An arginine-rich protein surface poses an awkward chemical problem. Each arginine ends in a positive charge that is well solvated by water, yet carries it on a flexible hydrocarbon stem, so a partner must accommodate both polar and nonpolar chemistry. The site studied here, on a bacterial DUF559 domain-containing protein, combined arginine-rich helices with a strand and tryptophan-bearing loops.

Target sequence: MAKKKINNYLGRNFKKKREADKITKEHRSTLMSKIKSKDTRFEEDFIRELKKRTRRRFTKNVQLIKGKPDIVFERIKVCVFLDSDFWHGWQYPRWKHLLKNDFWREKIQKNRIRDRKTSAYLRRNGWTVLRIWEHSIKMNNSNQIKKILQLLQDEKD

The starting design was an 87-residue minibinder that faced this site mainly with its strands and loops.

Starting sequence: EEEDEFEPVISEEEIDEDLNEYIYEFYVNPKKKKVLGNVEAIANDVNLFLIYKDGKLKIIEVGPEKMDPEIVKKGLEKMKKAIKLVE

Here is the predicted structure of the unmutated complex.
């Protein structure tokens, strides 16, 4: 049932990454640096737009909360993680076989395990945890902000 | 200023035949008669948040598409089990 959506995502994002995998080993480190830089910019753009759409105060990049959520609404215990697709393994079971380097396989799997443990810890402590994927933000930033706004309105009840 | 503490009662992962991932997580606070549930359909970028407090169940579906009714059904069944633990 999600087969068509997965194929579209893999075709778009994995084509970029597959072309990078054809690059020499020396260039792979450079490509990873470019991917990290791009991830940071989509986060900054998202937070900037969020500030325009809500009066609620939030803290960005909170280090004292486990997992260092990108966005925290402390009074209502809502935290939001902005997850890059590659680093956090969006649909990783579908594409892990495409990674030929054990370092990257282990790194992505370790990140996925850590993310699950962090989210569970926060939820156990009464937090609402929303993880928003990079591709979703890039496709429709406004829709992802609306997800947050919906959670903020429900606190009023 | 100690916050609410919930006990995890359901923590399940499901991977379907197309390798789509689903996560079911439910937490209870029996003293306050509260239940928090999260169902994620990762491929579809859709969450179902289920909140039980004060005898009322609130369901918030967040995402670009509606969650598969079969997954919603599974989530509601797990929520009902979790609610019994605080009633």

All structures and outcomes were computational predictions, not laboratory measurements. In each round, edits were applied to the best design so far, the incumbent, and the variant was compared with it.

## Round 1: Leu19 to Gly

Binder Leu19, which lay in the second strand against target Arg94, was changed to Gly. Predicted affinity fell sharply, and the variant could not be placed reliably on the target. Glycine offers no side chain for packing and makes a strand more flexible, and either effect may have contributed.

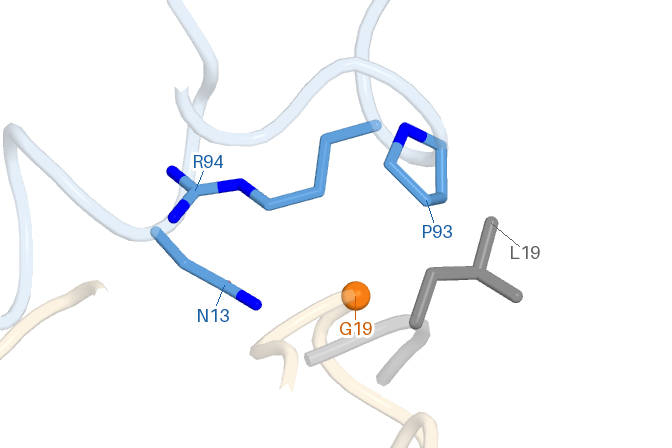
Binder Leu19 to Gly, with the old side chain in gray, the new residue in orange and target Asn13, Pro93 and Arg94 in blue. These views use one predicted model apiece and draw its polar contacts as dashes; the description keeps to bonds found in a majority of the models.

## Round 2: Phe49 to Thr and Glu61 to His

This round combined Phe49 to Thr, in the binder's fourth strand, with Glu61 to His, in the fifth. Phe49 had rested on target Thr128 and Leu151, whereas Glu61 had only grazed target Gln150. The pair ranked far worse than the incumbent, with no dependable binding mode. Loss of the aromatic packing was a plausible cause, but the two effects could not be separated.

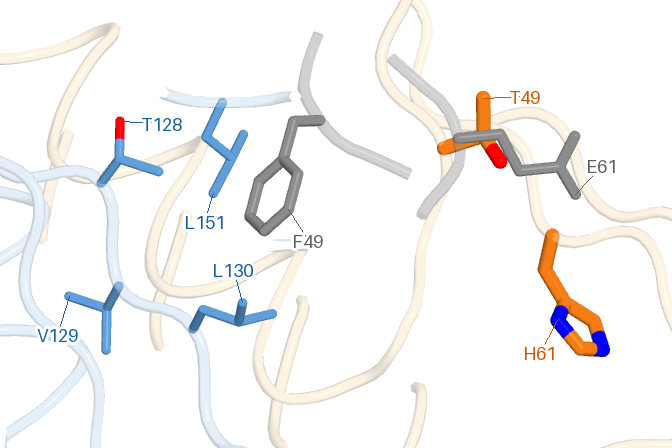
Binder Phe49 to Thr and Glu61 to His, overlaid on the incumbent's pose near target Thr128, Val129, Leu130 and Leu151.

## Round 3: Glu21 to Ala and Leu36 to Gln

The binder's edits were Glu21 to Ala in the second strand and Leu36 to Gln in the third. Glu21 had touched target Pro93 and formed a salt bridge with target Arg112, while Leu36 had brushed target Arg123 and Gly126. Together the edits were predicted to weaken binding greatly, and the binder's position became uncertain. Removing the charge pair may have been costly, although neither edit was tested alone.

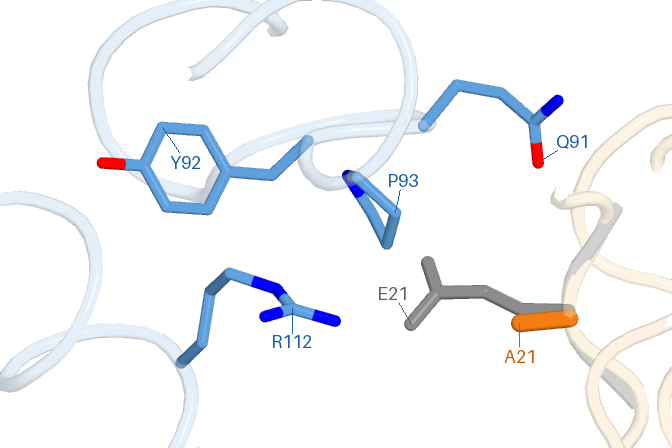
Binder Glu21 to Ala, overlaid on the incumbent's pose near target Gln91, Tyr92, Pro93 and Arg112.

## Round 4: Phe49 to Arg

Binder Phe49, the ring covering target Thr128 and Leu151, was changed to Arg. Predicted affinity decreased. The arginine still lay against Thr128, hydrogen-bonded to it and formed a salt bridge with target Glu155, but the Leu151 contact was gone. The new polar interactions, which compete with water, apparently did not repay the lost nonpolar packing.

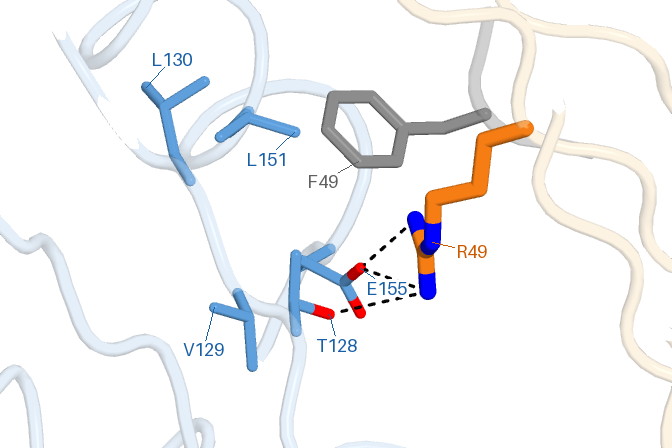
Binder Phe49 to Arg, shown with target Thr128, Val129, Leu130, Leu151 and Glu155.

## Round 5: Phe6 to Glu

Phe6, in the binder's N-terminal loop, was changed to Glu. It had nestled against target Arg124 and Gly126, with its backbone hydrogen-bonded to that of Arg124. The variant scored far below the incumbent and yielded no well-defined complex. Although an acid might seem suited to an arginine's neighborhood, the ring was probably needed to seat the loop and align its backbone.

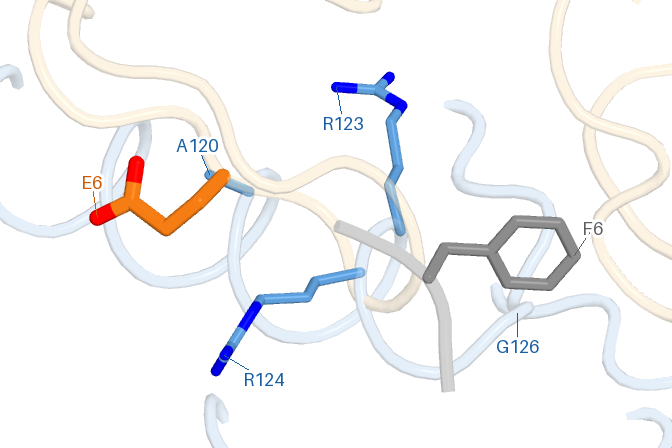
Binder Phe6 to Glu, overlaid on the incumbent's pose near target Ala120, Arg123, Arg124 and Gly126.

## Round 6: Ile23 to Phe

Binder Ile23, a second-strand residue in contact with target Arg116, was changed to Phe. Predicted affinity rose, and the variant became the incumbent.

Phe23 kept the same partner, and its flat ring may have offered the arginine a broader surface or a cation–π interaction. Elsewhere, binder Leu19 gained contact with target Pro93 and binder Lys58 hydrogen-bonded to the backbone of target Asp154, while binder Glu13 stopped packing against Arg116.

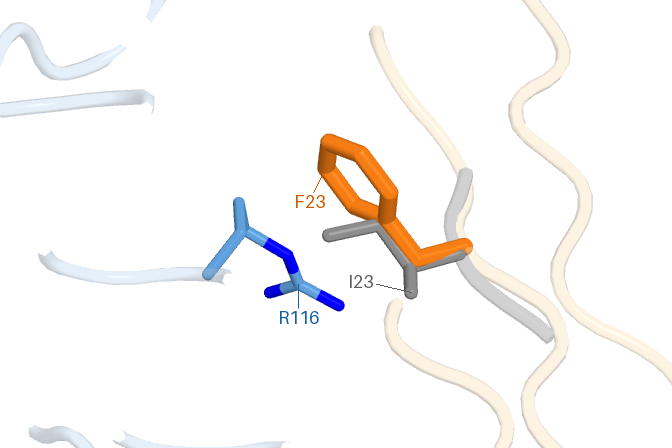
Binder Ile23 to Phe, shown with target Arg116.

## Round 7: Leu36 to Arg

Binder Leu36, which made no persistent target contact in the new incumbent, was changed to Arg. The edit was predicted to weaken binding severely, and no reliable arrangement of the two chains emerged. Lost contacts could not explain this result, though a positive charge may have been hard to accommodate near so basic a surface.

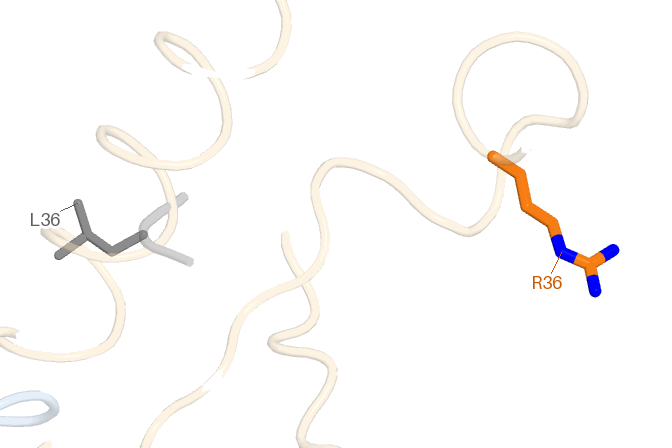
Binder Leu36 to Arg, overlaid on the incumbent's pose, with no target residue close enough to be drawn.

## Round 8: Tyr27 to Pro and Ile60 to Thr

Tyr27 to Pro, in the binder's second strand, was paired with Ile60 to Thr, in the fifth. The tyrosine had lain across target Arg123 and Arg124, and the isoleucine against target Asp154. Predicted affinity fell steeply, leaving the binding geometry unresolved. Proline lacks the amide hydrogen used in strand pairing, and threonine offers less nonpolar surface than isoleucine, so either edit could have been responsible.

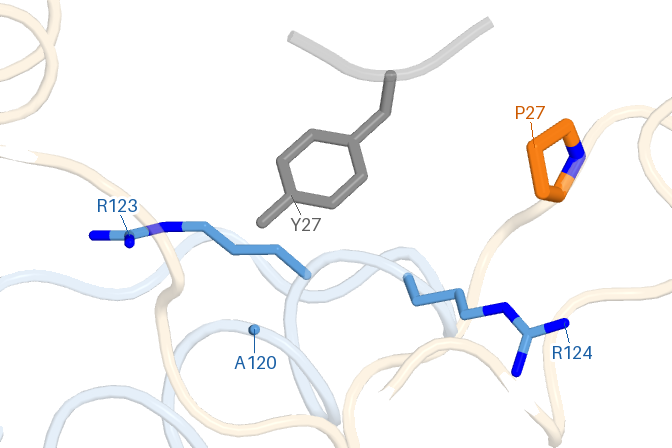
Binder Tyr27 to Pro, overlaid on the incumbent's pose near target Ala120, Arg123 and Arg124.

## Round 9: Ala43 to Ile and Val62 to Asp

The binder received Ala43 to Ile in a loop and Val62 to Asp in the fifth strand. Ala43 had made only glancing contact with target Trp90 and Gln91, and Val62 had leaned on target Lys147. This variant ranked far worse and could not be docked with confidence. Aspartate could in principle pair with lysine, but it is a poor strand former and may have sacrificed valine's packing. Crowding of the loop by isoleucine was also possible.

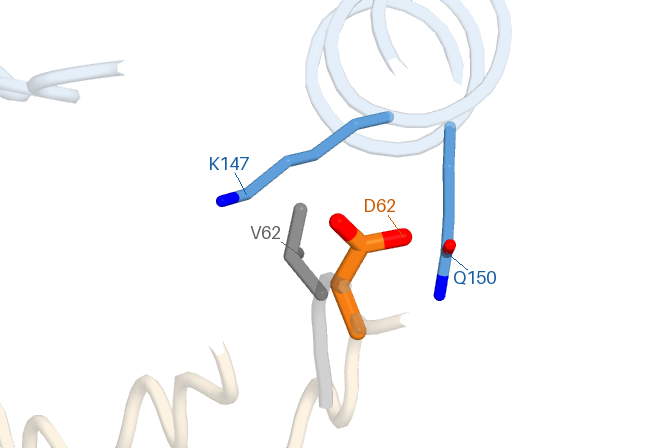
Binder Val62 to Asp, overlaid on the incumbent's pose near target Lys147 and Gln150.

## Round 10: Leu19 to Gly

Binder Leu19 to Gly was now applied to the incumbent carrying Phe23, in which the leucine touched both Pro93 and Arg94 of the target. The variant scored far below the incumbent.

This time the complex could be modelled, and Gly19 merely skimmed Pro93. Binder Lys58 traded its hydrogen bond to the backbone of target Asp154 for a salt bridge with that residue, and the backbone of binder Glu61 lost its hydrogen bond to target Gln150. The agreement with round 1 suggested that leucine helped anchor this edge of the interface.

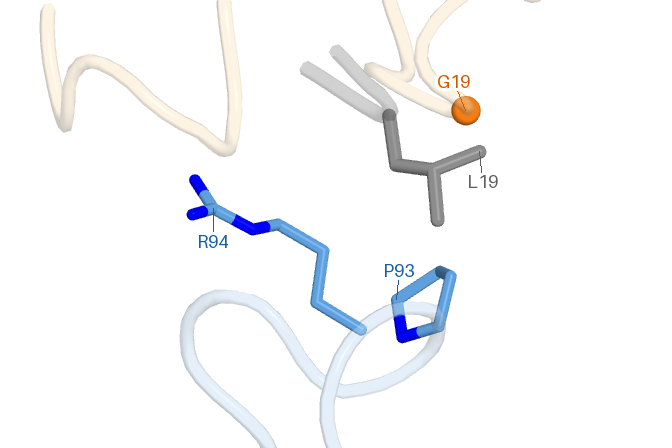
Binder Leu19 to Gly, shown with target Pro93 and Arg94.

## Round 11: Asn38 to Asp and Gly63 to Tyr

Asn38 to Asp, in the binder's third strand, was made together with Gly63 to Tyr, in a loop. Asn38 had packed against target Arg123, and Gly63 had scarcely reached target Lys147. Predicted affinity decreased greatly, and no trustworthy placement was found. The loop may have needed glycine's small size or flexibility, or aspartate may have suited the strand poorly.

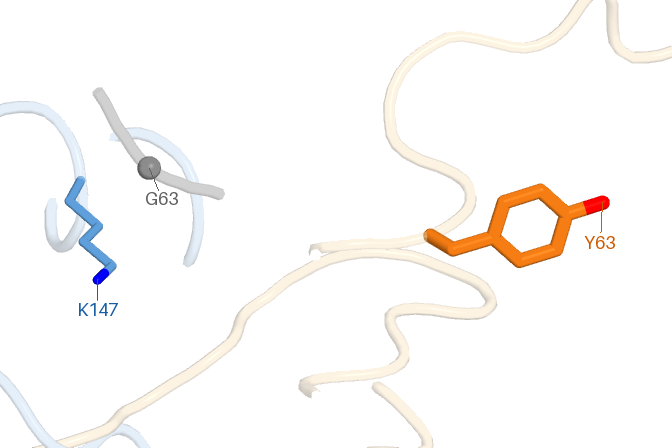
Binder Gly63 to Tyr, overlaid on the incumbent's pose near target Lys147.

## Round 12: Leu36 to Arg and Asn38 to Ile

Both edits, Leu36 to Arg and Asn38 to Ile, lay in the binder's third strand. Leu36 had lacked a steady partner, while Asn38 had rested on target Arg123. The combination was predicted to strengthen binding, and both edits joined Phe23 in the incumbent.

Arg36 hydrogen-bonded to target Thr128, and Ile38 retained the packing against Arg123. Only Ile38 distinguished this variant from that of round 7, so it made the difference when Arg36 was present. Isoleucine favors strands and may have steadied this one against the stem of Arg123, letting Arg36 reach its partner. Because Ile38 was never tested alone, any benefit from Arg36 remained unknown.

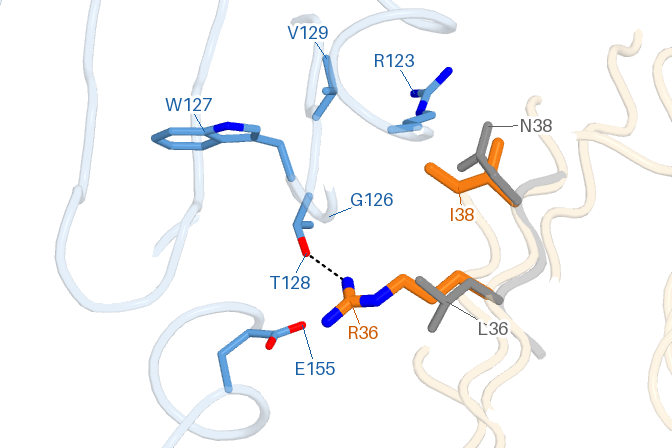
Binder Leu36 to Arg and Asn38 to Ile, shown with target Arg123, Gly126, Trp127, Thr128, Val129 and Glu155.

## Round 13: Ala43 to Asp

Binder Ala43, the loop residue now resting on target Gln91, was changed to Asp. Predicted affinity increased, and the edit was carried forward.

Asp43 hydrogen-bonded to Gln91 and formed a salt bridge with target Arg94. Binder Asp45 switched its hydrogen bond from target Ser136 to Gln144. Meanwhile, binder Leu19 lost contact with target Pro93, and the backbone of binder Ile42 lost its hydrogen bond to target Trp90. A short acid within reach of both an amide and a positive charge probably outweighed those losses.

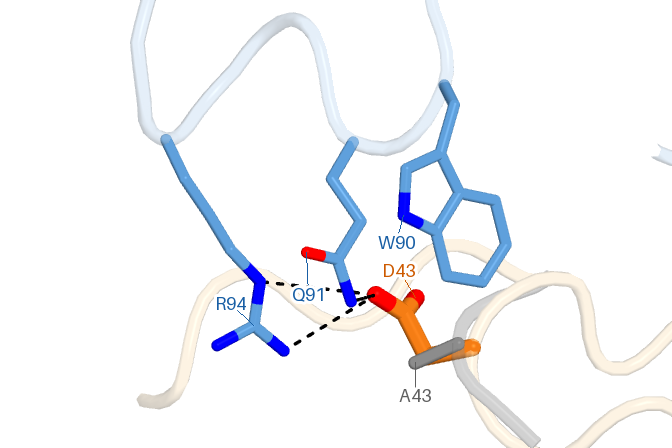
Binder Ala43 to Asp, shown with target Trp90, Gln91 and Arg94.

## Round 14: Glu40 to Gln

Binder Glu40, which formed salt bridges from the third strand to target Arg116 and Arg123 in the incumbent, was changed to Gln. The variant ranked far worse.

Gln40 kept only a marginal contact with Arg123. The backbone of the binder's loop at Ile42 and Asp43 gained hydrogen bonds to target Trp90 and Trp133, but binder Phe6 lost its packing against target Arg124, and binder Asp45 lost its bonds to target Gln144 and Lys147. Glutamine is nearly the same shape as glutamate, so the missing negative charge was the likeliest cause.

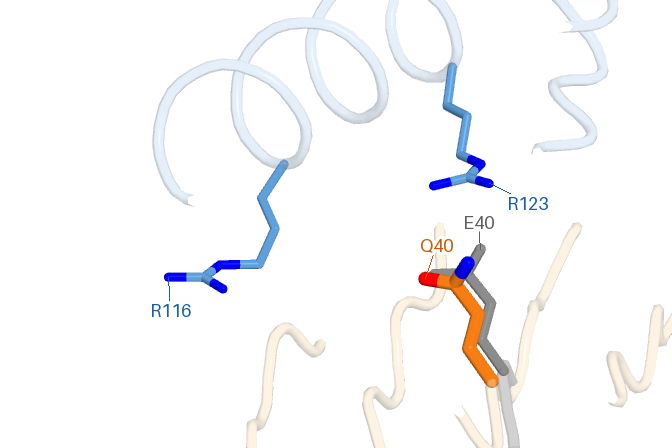
Binder Glu40 to Gln, shown with target Arg116 and Arg123.

## Round 15: Phe6 to Tyr

Binder Phe6, still lying against target Arg124 and Gly126 and paired with Arg124 through the backbone, was changed to Tyr. Predicted affinity was essentially unchanged, and the incumbent kept Phe6. Tyrosine preserved all these interactions, and binder Val62 gained contact with target Gln150. Taken with round 5, this suggested that the ring mattered and the hydroxyl added little.

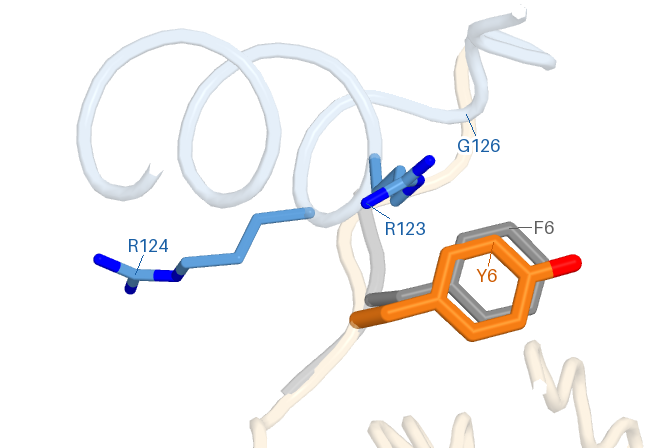
Binder Phe6 to Tyr, shown with target Arg123, Arg124 and Gly126.

## The resulting design

The best design overall came from round 13 and carried Ile23 to Phe, Leu36 to Arg, Asn38 to Ile and Ala43 to Asp. It ranked far better than the starting design, and its interface was predicted with confidence.

Final sequence: EEEDEFEPVISEEEIDEDLNEYFYEFYVNPKKKKVRGIVEAIDNDVNLFLIYKDGKLKIIEVGPEKMDPEIVKKGLEKMKKAIKLVE

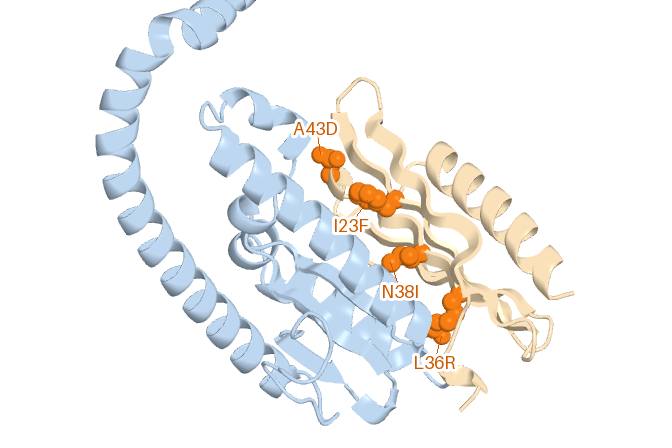
The whole final complex, with the target in pale blue, the binder in pale orange and side chains that differ from the start as orange spheres.

The predictions favored a binder that met the target's basic residues with both well-placed acids and close packing. The clearest cases for negative charge were binder Glu40, facing target Arg116 and Arg123, and binder Asp43, facing target Gln91 and Arg94. Binder Glu21, Glu25 and Asp45 also formed salt bridges, although their contributions were not isolated.

For packing, the predictions favored aromatic rings at binder position 6 (against target Arg124 and Gly126), position 23 (against target Arg116) and position 49 (against target Thr128 and Leu151), along with leucine at position 19 (against target Arg94). Binder Arg36 was favored only alongside Ile38, which packed against target Arg123.

They argued against stripping the side chain from binder position 19, neutralizing position 40, or exchanging the rings at positions 6 and 49 for charged residues. Retaining binder Tyr27, Ile60, Val62 and Gly63 also appeared prudent, though that evidence came only from paired edits.